The surface this nanobody covers is mostly helical, a patch where glutamates and lysines lie alongside hydrophobic side chains. It belongs to the regulatory protein zeste from leaf beetles (Chrysomelidae), and the sequence used may be just one domain. Every structure here is a computed model, and every binding outcome is a prediction from those models, not a measurement.

Target: MEKRLKTHPSQWAIFLDFAEKNPQILTKKFDGVNGRKKYLELWEEITEVLNSMGYLNKSVDKWQKAVADWKSKVKPKAAELNRGVRQTGGGGPLPQLNENEMRLINILGRFVTGVQTNKELGL

Starting nanobody: QVQLQESGGGLVQAGGSLRLSCAVSGIAVSKAIMYWYRQAPGKQRELVAIIARLGILIYADSAKGRFTISRDNTKNTVYLQMDNLKPEDTAVYYCNAGRRGVSYWGQGTQVTVSS

Here is the predicted structure of the unmutated complex.
């Protein structure tokens, strides 16, 4: 086993597929009497799926922290890119967000207020 | 005791279709995360598709748009519909059930796609 593995890009891709269909996993907004139970079940489920992929394994709490940390890194990067594009008229389509990062921002923009989407970034 | 048995493999021309079945006993497919994996000769086993307990469907990039996973809770069976098959889809296909940290495997079924 590799000792310093980060979350593999394939694990993020799978997580994003899951989150696109279950946005409450990112928004933490629950509907109905059983909403919290569903949220916990979703996290248990995605944890088991991610751990089955043959890469780094984490507990539920550690996967939740990994996602929170990832959001904290990507959101400021996306905001800086958006300001630069508007000021310079898109003066260089530098690939500062990778495909998974762009997908994350797009999901957050649809379901979390205050986050600019790929449409707002001109991408 | 939990048993998984794959069927529906065989030889097919490129562009053709196959439907794989995984009959499960000893565990309800609705209470497990069900997976399809494949392994070509000399290669590592790779994920193809997942149907999660809550009905969420996840596909590997190689399967998107061509393969469809489904389940029938009444028959306790999981399916993989494979359309527009290509020679690179040639592999042994395995069904897997995951529940409470335990993994159960079928014996595999051979799919061979000729050009």
């Amino acid at each position: 086993m590799e000792k310093r593995l980060k979350t593999h890009p394939s694990q993020w891709a799978i997580f994003l597929d899951f989150a696109e269909k279950n946005p409450q996993i990112l928004t933490k907004k629950f509907d109905g009497v059983n909403g919290r139970k569903k949220y916990l079940e979703l996290w248990e489920e995605i944890t088991e799926v991610l751990n089955s992929m043959g890469y780094l394994n984490k507990s539920v709490d550690k996967w939740q922290k990994a996602v929170a940390d990832w959001k904290s890194k990507v959101k400021p990067k996306a905001a800086e890119l958006n300001r630069g594009v508007r000021q310079t008229g898109g003066g260089g389509p530098l690939p500062q967000l990778n495909e998974n990062e762009m997908r994350l921002i797009n999901i957050l923009g649809r379901f979390v207020t205050g986050v600019q989407t790929n449409k707002e970034l001109g991408l | 005791q939990v048993q998984l048995q794959e069927s529906g493999g065989g030889l097919v021309q490129a562009g053709g279709s196959l439907r794989l079945s995984c009959a499960v006993s000893g565990i309800a497919v609705s209470k497990a995360i069900m997976y399809w994996y494949r392994q070509a000769p000399g290669k590592q086993r790779e994920l193809v598709a997942i149907i999660a307990r809550l009905g969420i469907l996840i596909y590997a990039d190689s399967a998107k748009g061509r393969f469809t996973i489904s389940r029938d809770n009444t028959k306790n069976t999981v399916y993989l519909q494979m359309d527009n098959l290509k020679p690179e889809d040639t592999a042994v296909y395995y069904c897997n059930a995951g529940r409470r940290g335990v993994s159960y495997w079928g014996q595999g079924t051979q799919v061979t796609v000729s050009s």

Residues are numbered sequentially along each chain, not by an antibody scheme. Each mutant is made from the best design so far and compared with it. Replacements are always in the binder.

## Mutant 1: position 57

What does L57->V do in CDR2?

Result: Predicted affinity holds steady, and L57 stays. The leucine has no stable target contact, while valine makes a backbone hydrogen bond to target K21. That bond brings no evident gain.

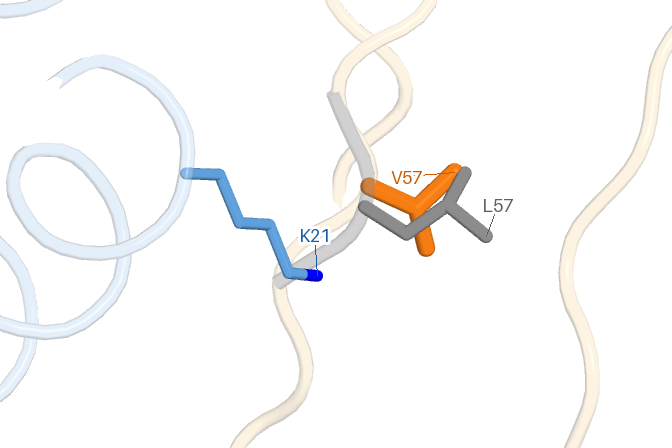
L57->V near target K21, with the old side chain gray, the new one orange and target residues blue. Dashes in these pictures mark polar contacts in a single prediction; a bond that most other predictions lack is treated as absent in the text.

## Mutant 2: position 35

How does Y35->H fare in CDR1?

Result: It is predicted to be harmless, and is not adopted. Like tyrosine, histidine rests against target S52 and hydrogen-bonds to it, so either polar ring seems able to do the job.

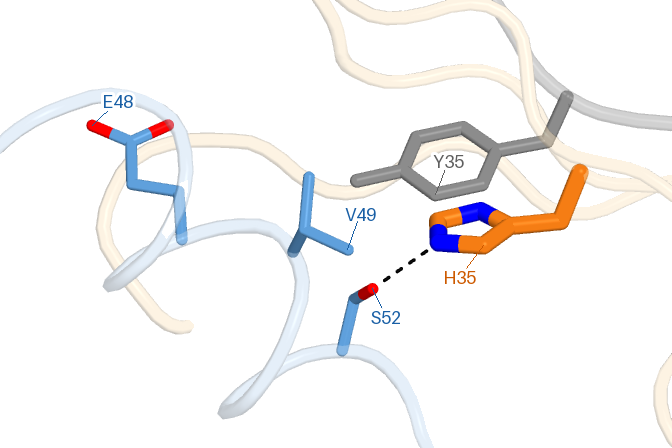
Y35->H with target E48, V49 and S52.

## Mutant 3: positions 35 and 52

What happens with Y35->L/A52->L, spanning CDR1 and CDR2?

Result: The modelled interaction gets weaker, and the pair is dropped. Originally, Y35 bonds to target S52 and A52 touches target E45. The mutant has no reliable docked position, so its contacts cannot be read and neither leucine can be singled out.

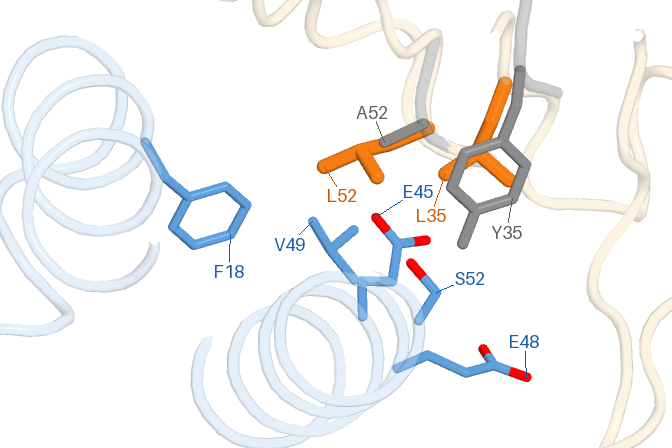
Y35->L/A52->L with target F18, E45, E48, V49 and S52.

## Mutant 4: position 56

Does I56->M in CDR2 make a difference?

Result: Predicted affinity is about the same, so I56 remains. Both hydrophobic side chains lie against target F18, and the more flexible methionine finds no new partner. Binder Y37 loses its hydrogen bond to the backbone of target S52 at no apparent cost.

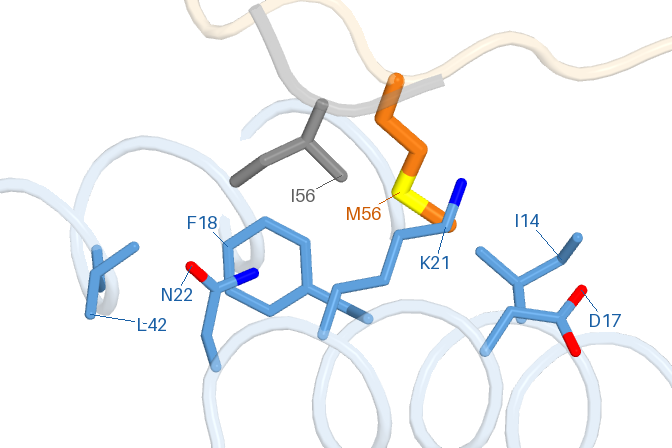
I56->M with target I14, D17, F18, K21, N22 and L42.

## Mutant 5: positions 58 and 99

What comes of I58->L/R99->K, in CDR2 and CDR3?

Result: Predicted affinity increases, and both replacements are carried forward. I58 touches only target I14, whereas leucine, which branches farther from the backbone, also reaches D17 and F18. Binder L47 gains contact with I14 too. Position 99 only grazes target E48 as either residue. The broader packing is a plausible explanation, but neither replacement is tested alone.

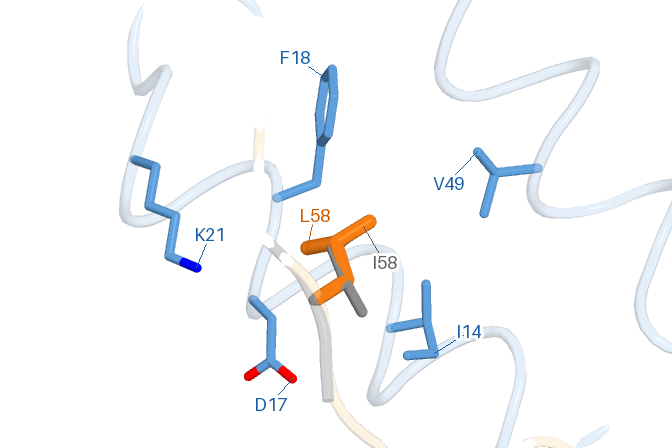
I58->L with target I14, D17, F18, K21 and V49.

## Mutant 6: position 53

How does the design respond to R53->M in CDR2?

Result: The replacement is predicted to be harmful, so R53 stays. Arginine forms salt bridges with target E45 and E48. Methionine keeps the backbone hydrogen bond to E45 and leans against that residue, but has no charge to offer. The lost salt bridges probably explain the decline.

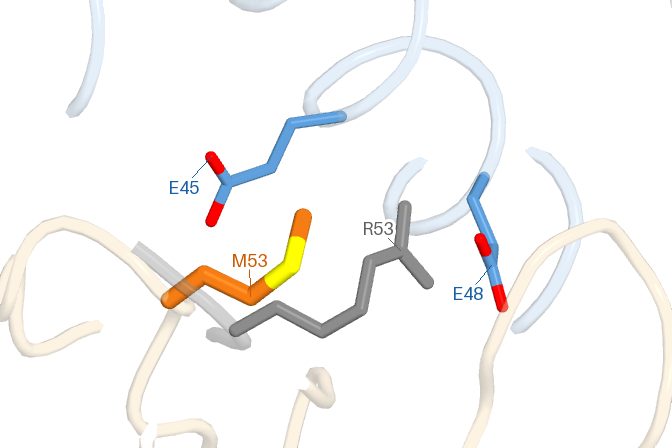
R53->M with target E45 and E48.

## Mutant 7: position 56

What about I56->T?

Result: The modelled interaction gets much stronger, and this becomes the best design so far. Threonine preserves isoleucine's contact with target F18, adds packing against K21 and hydrogen-bonds to N22, in a target loop. Binder L47 loses its contact with I14.

Threonine is branched like isoleucine but carries a hydroxyl. That likely suits a spot where an aromatic ring adjoins polar residues, and it offers a bond that neither isoleucine nor methionine makes.

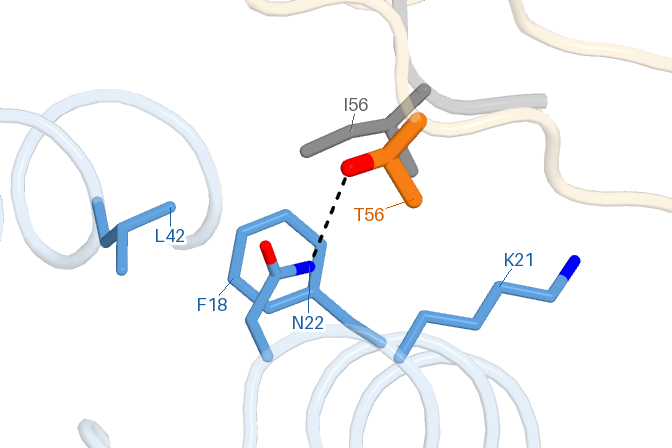
I56->T with target F18, K21, N22 and L42.

## Mutant 8: position 33

What is the effect of I33->V in CDR1?

Result: Predicted affinity decreases, and I33 is retained. Isoleucine spans target E45, E48 and V49, while valine, one carbon smaller, reaches only E48. Binder L47 also loses contact with target M53. The extra carbon appears necessary to cover this stretch of helix.

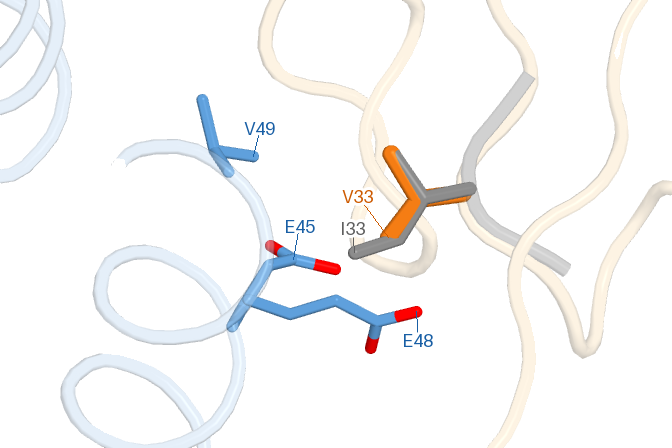
I33->V with target E45, E48 and V49.

## Mutant 9: position 58

Where does L58->T leave the design?

Result: With a weaker modelled interaction, so L58 stays. Threonine still touches target I14 and D17 and adds a hydrogen bond to D17, but gives up F18. Although binder A52 picks up F18, other contacts disappear: binder L47 with target M53, the L57 backbone bond to target K21, and the K64 salt bridge to target D17. One new hydrogen bond apparently cannot make up for leucine's hydrophobic reach.

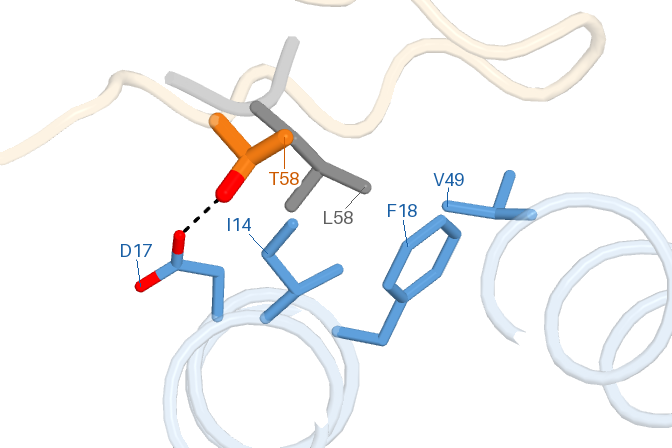
L58->T with target I14, D17, F18 and V49.

## Mutant 10: position 57

Does L57->I change anything?

Result: Predicted affinity is essentially unchanged, and L57 remains. By now the leucine itself makes the backbone hydrogen bond to target K21, and isoleucine does likewise. A backbone contact would explain why similar side chains are interchangeable here. The bond from binder Y35 to target S52 and the contact of L47 with target M53 are lost without evident penalty.

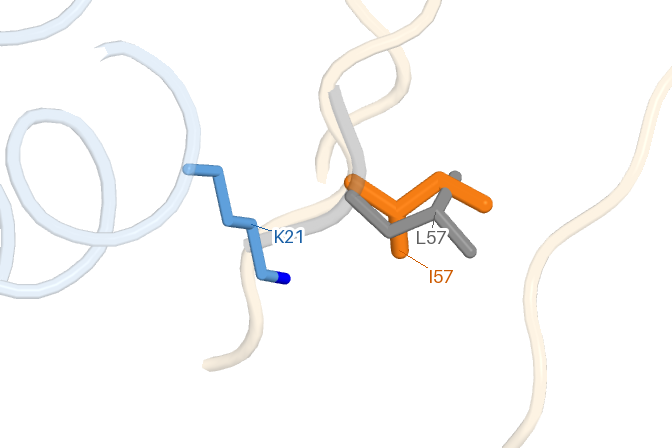
L57->I beside target K21.

## Mutant 11: position 53

How does R53->N turn out?

Result: The modelled interaction gets weaker, and arginine is kept. Asparagine holds the backbone bond to target E45 but loses the salt bridge to E48, while binder K99 gains a backbone hydrogen bond to E48. With both a hydrophobic and a polar neutral substitute falling short, arginine's charge and reach look important.

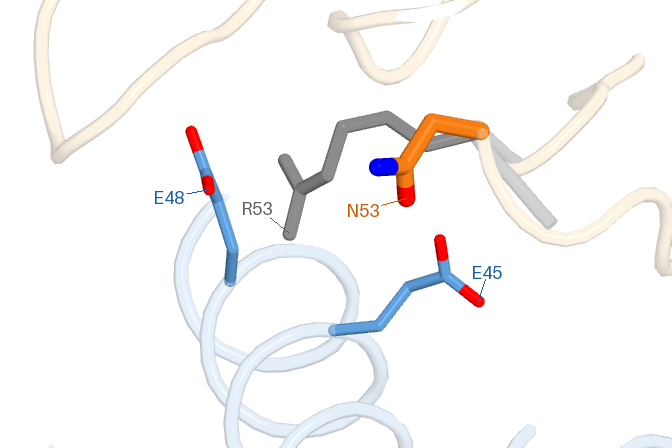
R53->N with target E45 and E48.

## Mutant 12: position 35

What follows from Y35->V?

Result: This one is predicted to be harmful, and Y35 stays. Tyrosine both touches and hydrogen-bonds to target S52, whereas valine makes no lasting contact. The design slips even though a like-charge approach between binder K64 and target R103 disappears. Since histidine is tolerated, and mutant 10 loses the hydrogen bond without cost, the ring's reach may matter more than the bond.

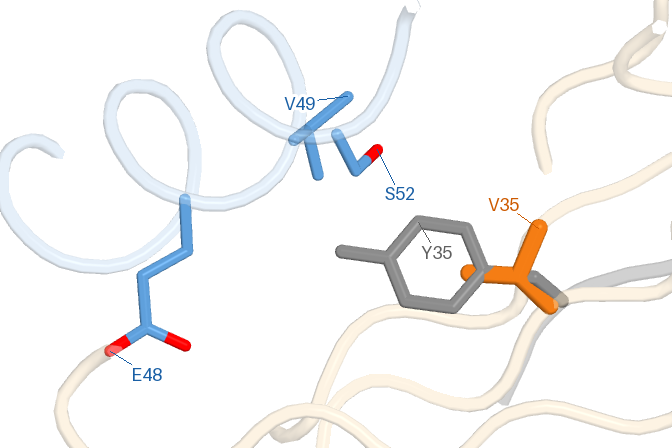
Y35->V with target E48, V49 and S52.

## Mutant 13: position 54

What does L54->Q bring to CDR2?

Result: It is predicted to be harmless, and is not carried forward. Leucine lies against target K38, L42 and E45, with a backbone bond to E45, but glutamine only brushes E45. Binder R53 gains packing on E45, and Y35 loses its bond to target S52. The contacts do not explain why giving up so much costs so little.

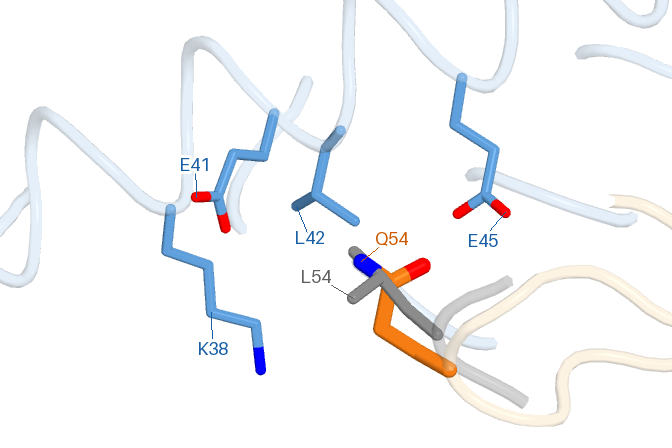
L54->Q with target K38, E41, L42 and E45.

## Mutant 14: position 54

And L54->F?

Result: Predicted affinity stays about level, so leucine remains. Phenylalanine keeps target K38 and E45, trades L42 for E41 and lacks the backbone bond to E45. Binder Y35 again loses its bond to target S52. Three quite different side chains perform alike, suggesting a permissive position.

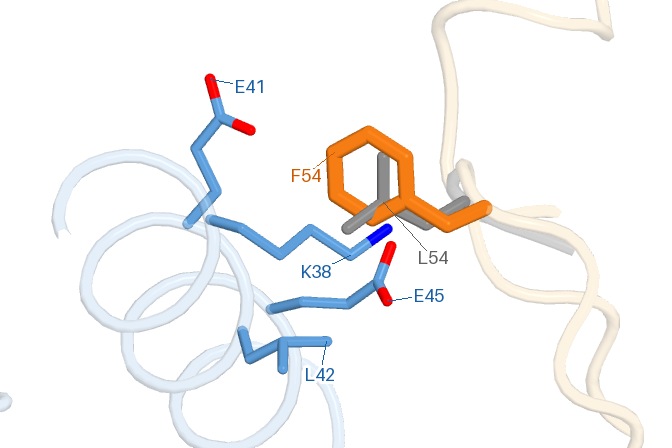
L54->F with target K38, E41, L42 and E45.

## Mutant 15: position 33

How does I33->D play out?

Result: Predicted affinity decreases sharply, and the replacement is discarded. Isoleucine's packing across target E45, E48 and V49 gives way to a negative charge near both glutamates. Binder R53 gains some packing on E45, but repulsion on top of lost contact probably explains why this drop exceeds valine's.

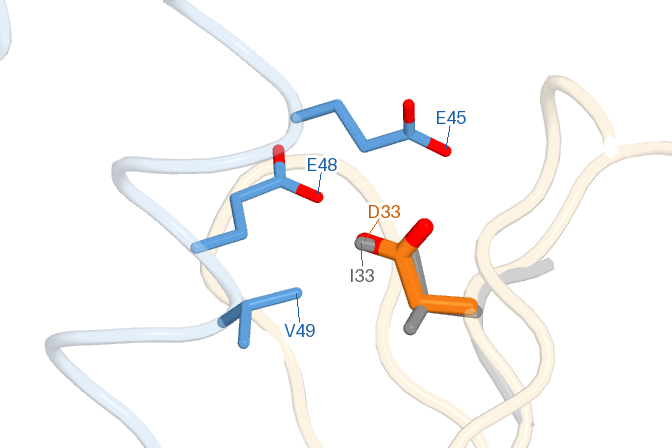
I33->D with target E45, E48 and V49.

## Mutant 16: position 52

What does the model make of A52->F in CDR2?

Result: It is predicted to be helpful, and joins the best design so far. Alanine touches only target E45, while phenylalanine reaches F18, E45, I46 and V49. The ring appears to fill hydrophobic space that a methyl group leaves open.

Other contacts shift too. Binder R53 adds a salt bridge to target E41 and packing on E45, and Y35 moves its packing from target S52 to V49. Binder Y37 loses its bond to the S52 backbone, and L47 its contact with target M53.

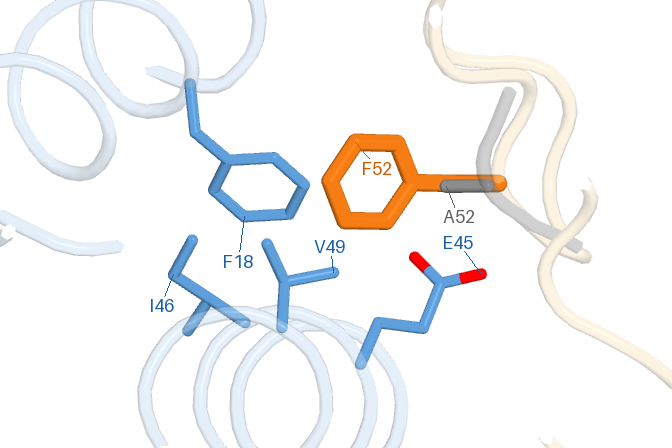
A52->F with target F18, E45, I46 and V49.

## Mutant 17: position 100

Does R100->G in CDR3 matter?

Result: The modelled interaction is about as strong as before, and R100 stays. Neither arginine nor glycine has a persistent target contact, which probably explains why removing the charge does little.

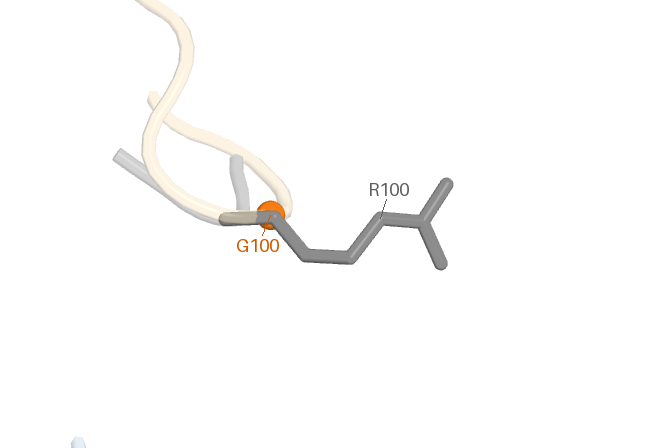
R100->G, with no target residue close enough to be drawn.

## Mutant 18: positions 33 and 53

What does I33->K/R53->T do?

Result: The modelled interaction gets far weaker, and neither replacement is kept. Beforehand, I33 covers target E45, E48 and V49, and R53 forms salt bridges to E41 and E48. The mutant's placement is too uncertain to describe. Lysine might seem to suit the glutamates, but two useful side chains are removed at once, and their effects cannot be separated.

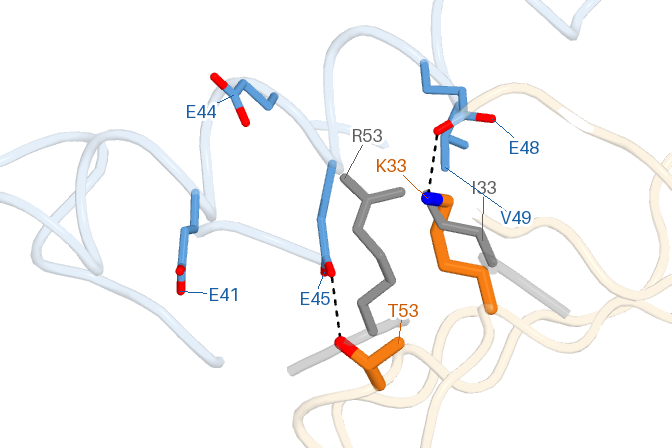
I33->K/R53->T with target E41, E44, E45, E48 and V49.

## The best design

The overall best is mutant 16, carrying A52->F/I56->T/I58->L/R99->K. Its interface is modelled with confidence, and its predicted affinity is far higher than that of the starting nanobody.

Final sequence: QVQLQESGGGLVQAGGSLRLSCAVSGIAVSKAIMYWYRQAPGKQRELVAIIFRLGTLLYADSAKGRFTISRDNTKNTVYLQMDNLKPEDTAVYYCNAGKRGVSYWGQGTQVTVSS

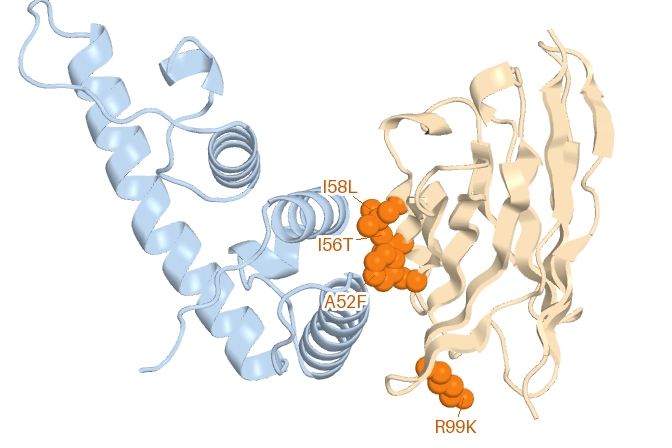
The whole final complex, with the target pale blue, the binder pale orange and side chains that differ from the start as orange spheres.

## What this target wants

The predictions favor an interface carried by CDR2, with support from CDR1. At its hydrophobic center, they favor phenylalanine at binder position 52, against target F18, I46 and V49. Isoleucine at 33 covers target E45, E48 and V49, and leucine at 58 reaches D17 and F18. Binder I50 also touches V49, but is never varied.

Around that center, they favor well-placed polar groups: threonine at 56 for target N22, arginine at 53 for the glutamates, and a ring such as tyrosine or histidine at 35. Binder positions 54, 57 and 100 tolerate the replacements tried.

The changes to avoid, according to the models, are neutralizing position 53, shrinking 33 or 35 to valine, swapping leucine for threonine at 58 and, especially, placing a negative charge at 33 beside the target's glutamates.